# Side-chain changes in a nanobody directed at a bacterial monooxygenase

The target was a bacterial antibiotic biosynthesis monooxygenase.

Target sequence: MSLKVLIKRKVPPAMRDEIMNLIKELRSRATVQTGYITGETLQRLDEPDEFLVISSWQNLDDWNKWMNSAIRTEIRQRIEILAGAKESYEVYYHPGPASATLSGFKGWEGG

Starting nanobody, numbered sequentially along the chain: EVQLVESGGGVVQPGGSLRLSCVASRINFSSAIMAWYRQTPGNQRDWLATIFSNGRTIYADSVKGRFTVSRDNAKNTVYLQMNSLRPEDTALYYCRDHKNNYWGQGTLVTVSS

Here is the predicted structure of the unmutated complex.
Amino acid sequence: MSLKVLIKRKVPPAMRDEIMNLIKELRSRATVQTGYITGETLQRLDEPDEFLVISSWQNLDDWNKWMNSAIRTEIRQRIEILAGAKESYEVYYHPGPASATLSGFKGWEGG
Amino acid sequence: EVQLVESGGGVVQPGGSLRLSCVASRINFSSAIMAWYRQTPGNQRDWLATIFSNGRTIYADSVKGRFTVSRDNAKNTVYLQMNSLRPEDTALYYCRDHKNNYWGQGTLVTVSS
């Protein structure tokens, strides 16, 4: 069951170039991970310091392996320090008439 | 190489205060962006605050208004003043800079009644 992962980040103007380089590195490393499908980076129109990454993954296990990897964690912490803010996540899947409940969705909350 | 030594942790009652210190060596401290993190067992380190080289500060919502970060460049030291402490603030506290992937031993803060 494929997933959409929405990642929101604050990207203040003073640190924008450095944070954007780190976001580009995250995407570059994500594209070679098992289960990665696609991704895009968007900037919020009415709050231009807020960026949204939308990525697609083949399944929850592959997302969780990437989410919890040492390299992702290292880059995320550098972004947190520069941004002065944590990232937030939401994980979505396509609705169905009798959709099974996905276990393990708790991995991004409170991050 | 880079060394970060946290201190000032201890046991305190709810509502109490502590001041943590972090002495940094072998970095260009005056240009460094410094941060405080905390960690509870079984969880990743959680970002609390950043202090920029020009002295500007930003805080996580969970500690805003209760915690204050400051720096003394002459002493290569960053501080975390923690007020109105709560049991959920019990954790191992770490400092770091934004460039180096280095973690010290941390300093333990226990808030218990």

All structures and changes in binding described here came from calculation, not from experiment.

1. As far as binding the target goes, F52W was predicted to be strongly detrimental. In the starting design, F52 of the binder's CDR2 rested against target M15, but with tryptophan there, no reliable complex could be modelled. The larger indole ring may not have fitted the space available to the phenyl ring.

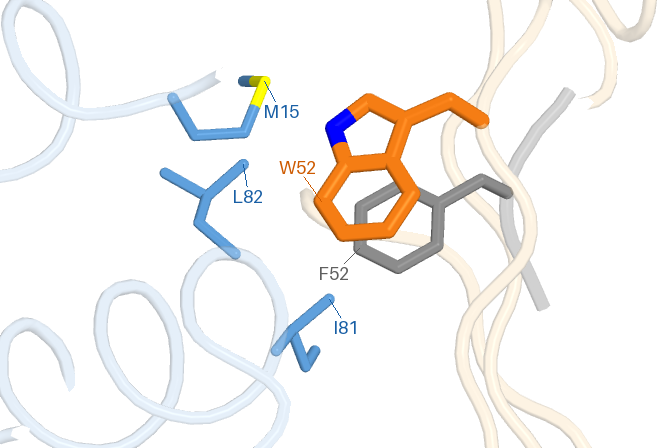
F52W is shown near target M15, I81 and L82, with the old side chain gray, the new one orange and target residues blue. In every panel, a dashed line is a polar contact in that particular model; a bond that most other predictions lack is treated as absent in the text.

2. After I33L, the binder was expected to bind far more loosely. Its CDR1 residue I33 had only grazed target M15, I81 and L82, yet the leucine variant had no dependable binding position. Leucine is just as hydrophobic but branches farther from the backbone, so shape may have mattered, although such light contacts did not explain so large a loss.

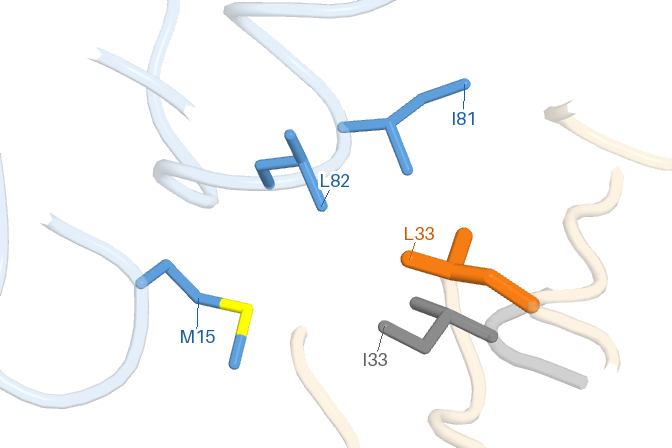
I33L is shown beside target M15, I81 and L82.

3. Our calculations indicated that I33V strongly disfavored complex formation. Valine kept the β-branching of isoleucine and was only one carbon smaller, but again the binder could not be placed with confidence. The marginal contacts of I33 offered no clear reason, and the starting sequence remained the working design.

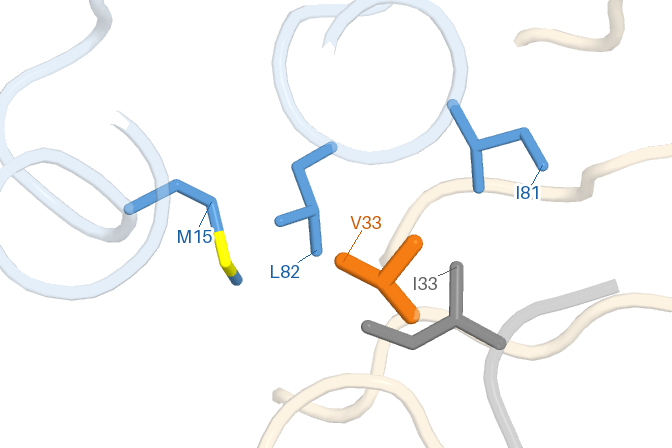
I33V is shown with target M15, I81 and L82.

4. The predicted effect of N101D on binding was very unfavorable. N101, in the binder's CDR3, had lain against target E74, and the variant gave no trustworthy complex. Aspartate has nearly the shape of asparagine, but it would have set a negative charge beside that glutamate, making repulsion a plausible cause.

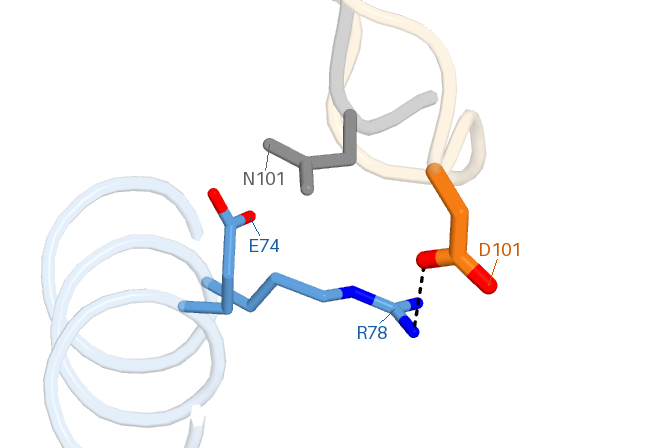
N101D is shown near target E74 and R78.

5. For target binding, R96L was computed to be highly detrimental. The binder's CDR3 residue R96 had leaned on target I81, and with leucine the binding position became uncertain. Although leucine would seem a natural partner for isoleucine, it may have lacked the reach or the polar tip needed here.

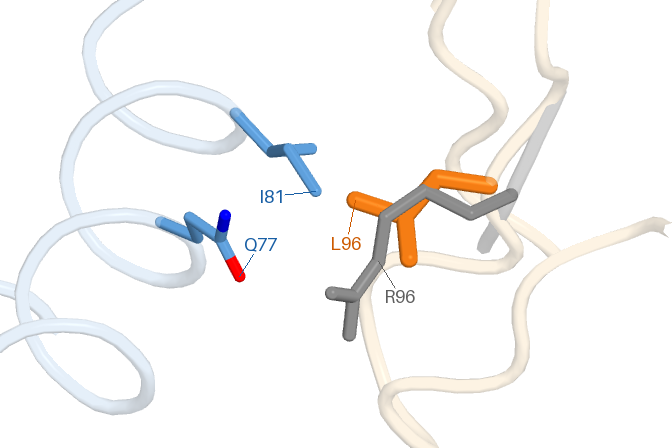
R96L is shown near target Q77 and I81, with the variant laid onto the earlier design's pose.

6. With F52V, the modelled binding was much weaker. The binder lost the ring that had touched target M15, and no credible complex emerged. A short, branched side chain probably could not span the gap, which suggested that hydrophobicity alone was insufficient.

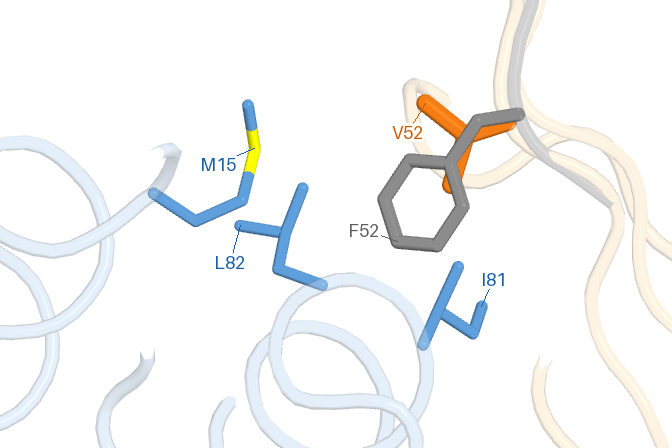
F52V is superimposed on the earlier design's pose beside target M15, I81 and L82.

7. The calculations indicated that F52Q weighed heavily against complex formation. Glutamine offered more length than valine, but it too left the binder without a reliable placement. Its flexible, polar side chain was presumably a poor substitute for a flat ring against target M15. The working design was still the starting sequence.

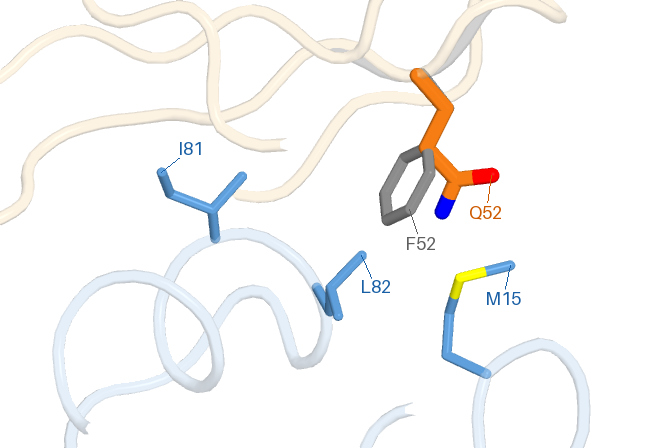
F52Q is overlaid on the earlier design's pose near target M15, I81 and L82.

8. The effect of F52Y on predicted binding was favorable. Tyrosine preserved the contact with target M15 and added a hydrogen bond to the backbone of target L82, while binder I33 also settled against M15. The likely advantage was that tyrosine kept the same ring and extended it with a hydroxyl able to reach the target's main chain. F52Y entered the working design.

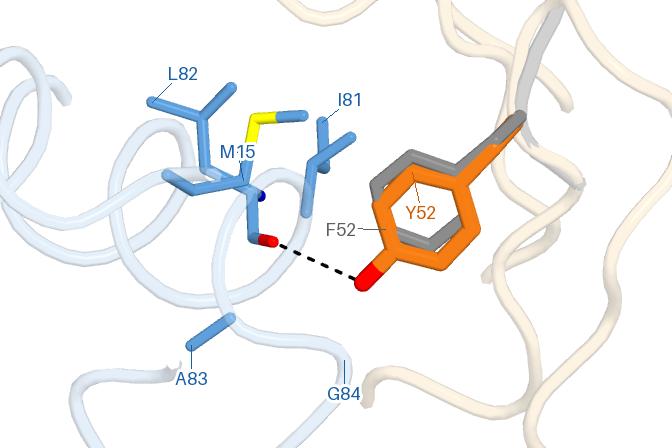
F52Y is shown with target M15, I81, L82, A83 and G84.

9. As far as binding goes, N100S was predicted to be beneficial. Neither asparagine nor serine at this CDR3 position of the binder made a persistent contact with the target, so the contacts did not account for the gain. An indirect effect on the loop's conformation was possible. N100S was carried forward alongside F52Y.

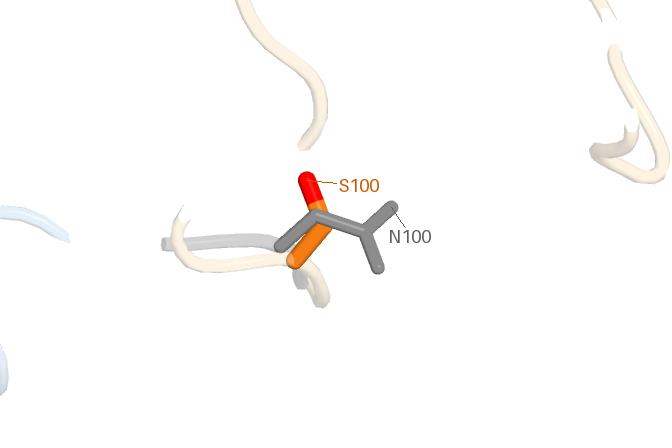
N100S is shown with no target residue close enough to be drawn.

10. After Y52G, the binder was expected to bind far more weakly. Glycine removed both the ring that met target M15 and the hydroxyl that could bond to the backbone of target L82, and no convincing complex was found. Added flexibility in CDR2 may have compounded the loss. Y52 was retained.

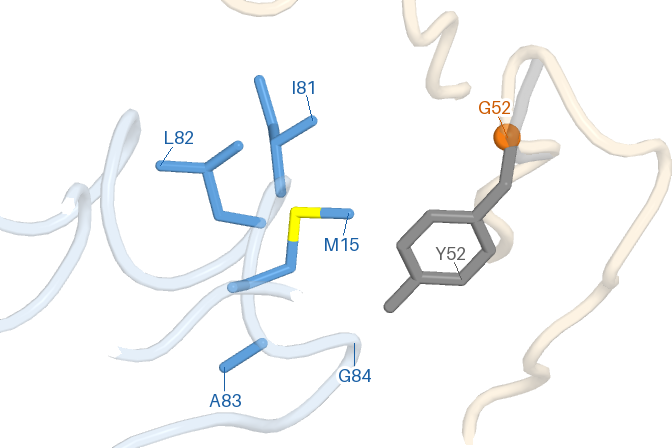
Y52G is laid onto the earlier design's pose near target M15, I81, L82, A83 and G84.

11. Our calculations indicated that D97N was roughly neutral toward complex formation. Aspartate and asparagine at this CDR3 position of the binder each merely brushed target I81. The charge apparently mattered little so near the margin of the interface, and the change was not adopted.

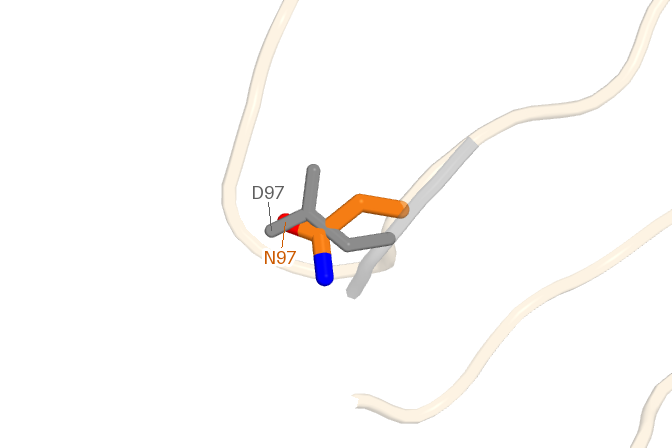
D97N is shown without target residues, none being near enough to draw.

12. The computed effect of A35F on binding was severely detrimental. The methyl group of A35, in the binder's CDR1, had sat directly against target I81, and the phenylalanine variant could not be positioned reliably. A ring probably crowded the space that I81 needed to occupy. The working design kept alanine.

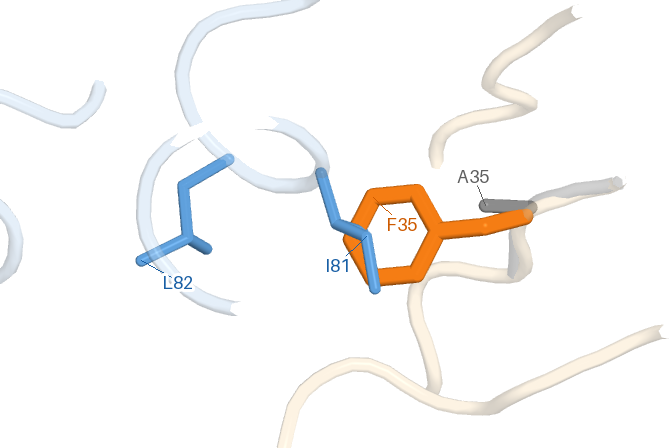
A35F is superimposed on the earlier design's pose beside target I81 and L82.

13. In terms of target binding, I33V and I58V together were predicted to be beneficial. Whereas binder I33 had rested on target M15, V33 lay against target I81 and L82. In CDR2, V58 kept the contact that I58 had made with target G84. Binder Y52 now also pressed on L82 and gained a hydrogen bond to the backbone of G84, although binder T50 lost its nonpolar contact with I81. The smaller side chains may have let the tyrosine seat more closely, but neither change could be credited separately. Since I33V had fared badly in the starting sequence, its effect evidently depended on the other changes present. Both valines joined the working design.

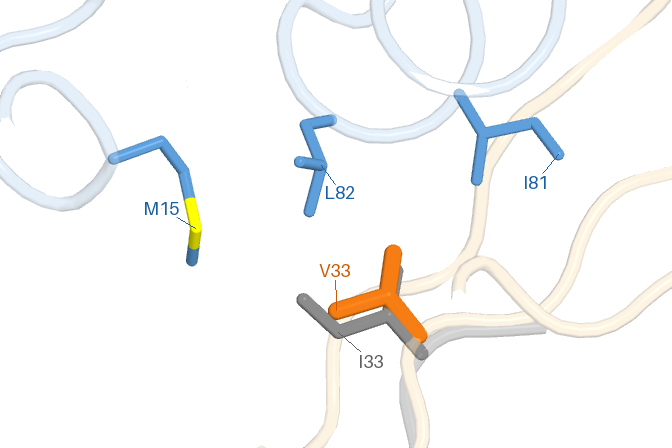
I33V is shown near target M15, I81 and L82.

14. After Y52F, the modelled binder held the target much more loosely. Phenylalanine still touched target M15 and L82, and binder T50 regained its packing against target I81, but the hydrogen bonds to the backbone of target L82 and G84 disappeared. Because the two side chains differ only by a hydroxyl, this reversal was good evidence that those bonds underlay the advantage of tyrosine. Y52 stayed.

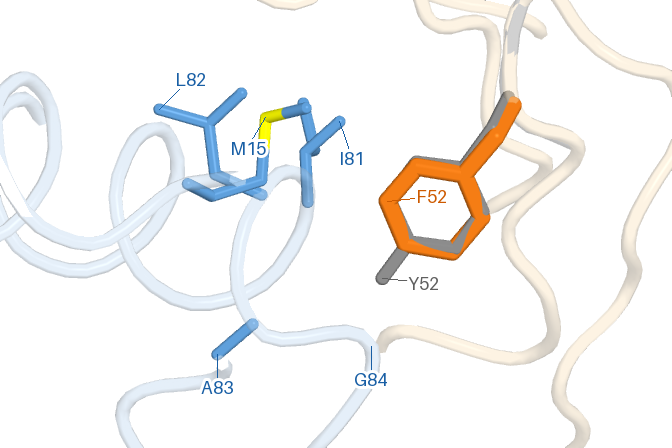
Y52F is shown with target M15, I81, L82, A83 and G84.

15. The calculations indicated that R96W with N101Y strongly disfavored complex formation. In the working design, binder R96 hydrogen-bonded to target Q77 while lying on I81, and binder N101 both touched and hydrogen-bonded to target E74. W96 spread across Q77, R78 and I81 without the bond, and Y101 only skimmed E74 and R78. The backbone of binder H98 and S100 gained hydrogen bonds to R78, and binder T50 packed against I81, but these did not compensate. Polar side chains seemed better suited to this stretch of target helix, although the loss could not be divided between the changes. Neither was kept.

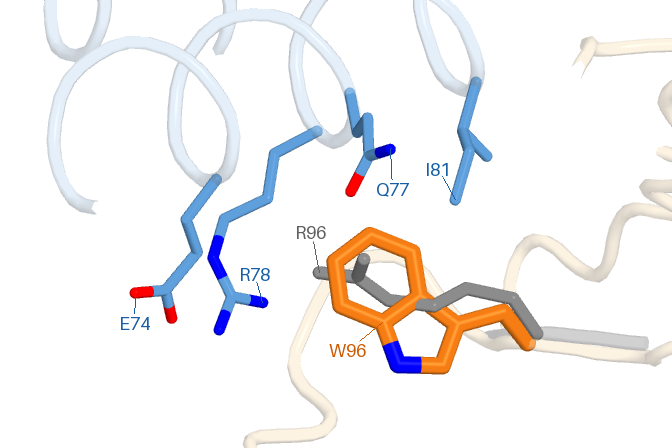
R96W is shown near target E74, Q77, R78 and I81.

16. The predicted effect of T50V with V58T on binding was detrimental. In the binder's CDR2, T50 had hydrogen-bonded to the backbone of target I81, whereas V50, similar in shape but lacking a hydroxyl, could only rest against that residue. T58 still met target G84. Elsewhere, binder V33 lost contact with I81, and framework Y37 lost its hydrogen bonds to target E80 and the backbone of Q77. Framework Q44 gained a bond to the backbone of target N68 and a contact with T73, and the backbone of binder R45 bonded to Q77. The binder appeared to have traded central interactions for less useful ones toward the edge, though either change might have been responsible. Both were discarded.

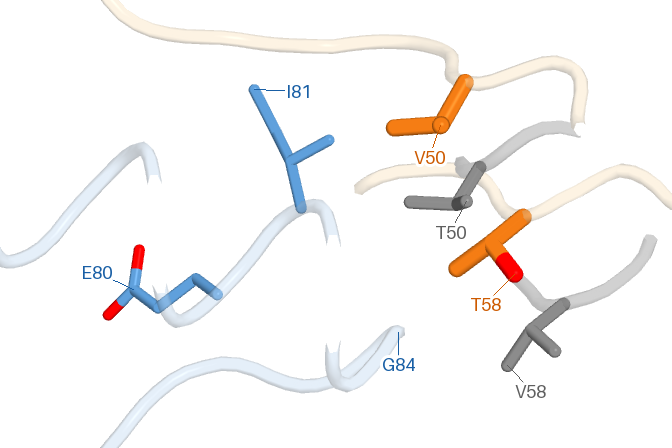
T50V and V58T are shown with target E80, I81 and G84.

17. As far as binding the target goes, Y52E with R96N was computed to be strongly detrimental. The binder adopted a different pose, giving up the contacts of Y52 with target M15, L82 and G84 and those of R96 with target Q77 and I81. Instead, E52 scarcely reached target T31, and N96 hydrogen-bonded to target R29. Replacing a ring with a carboxylate while shortening the arginine probably removed too much support for the original arrangement. The working design was unchanged.

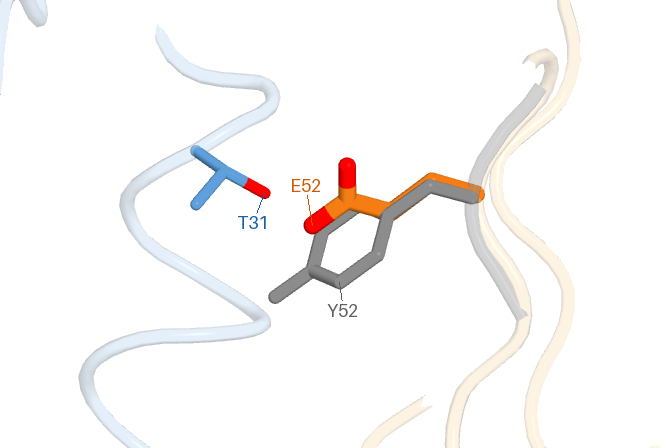
Y52E is shown near target T31, with the old binder laid onto the new pose.

The best design carried I33V, F52Y, I58V and N100S. It was predicted to bind far better than the starting nanobody, and its interface was modelled with confidence.

Final sequence: EVQLVESGGGVVQPGGSLRLSCVASRINFSSAVMAWYRQTPGNQRDWLATIYSNGRTVYADSVKGRFTVSRDNAKNTVYLQMNSLRPEDTALYYCRDHKSNYWGQGTLVTVSS

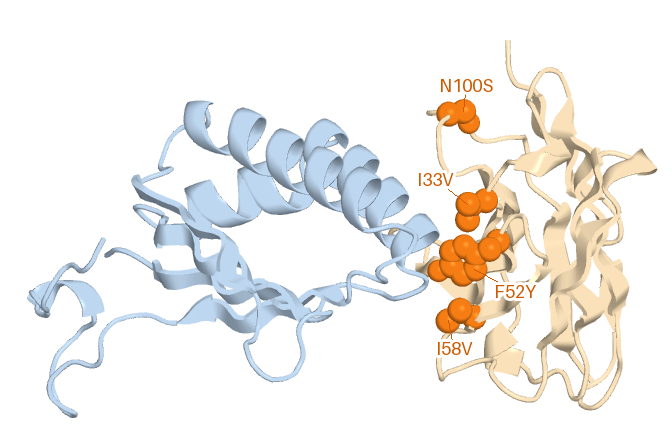
The final complex is shown with the target pale blue, the binder pale orange and the side chains that differ from the start as orange spheres.

The predictions favored a binder that enclosed the helical target residues I81 and L82 with closely fitting side chains. Binder V33, A35, Y37, R96 and H98 supplied that surface, while W47 and V58 covered the adjoining target loop at G84. The clearest preference was for tyrosine at binder position 52, with its ring against target M15 and L82 and its hydroxyl within reach of the backbone of L82 and G84. Threonine at position 50 likewise offered a hydroxyl to the backbone of target I81.

Around this center, the favored design paired polar groups: binder R96 with target Q77, N101 with E74, Y37 with Q77 and E80, Q44 with R76, and D46 in a salt bridge with K86. The framework pairings were never tested directly. Serine was preferred at binder position 100, for no visible reason, and valine at 33 was favored only in company with the other retained changes. The predictions argued against bulk at binder position 35, leucine at 33, any tested alternative to tyrosine at 52, a negative charge beside target E74, and changes that gave up hydrogen bonds for nonpolar contact.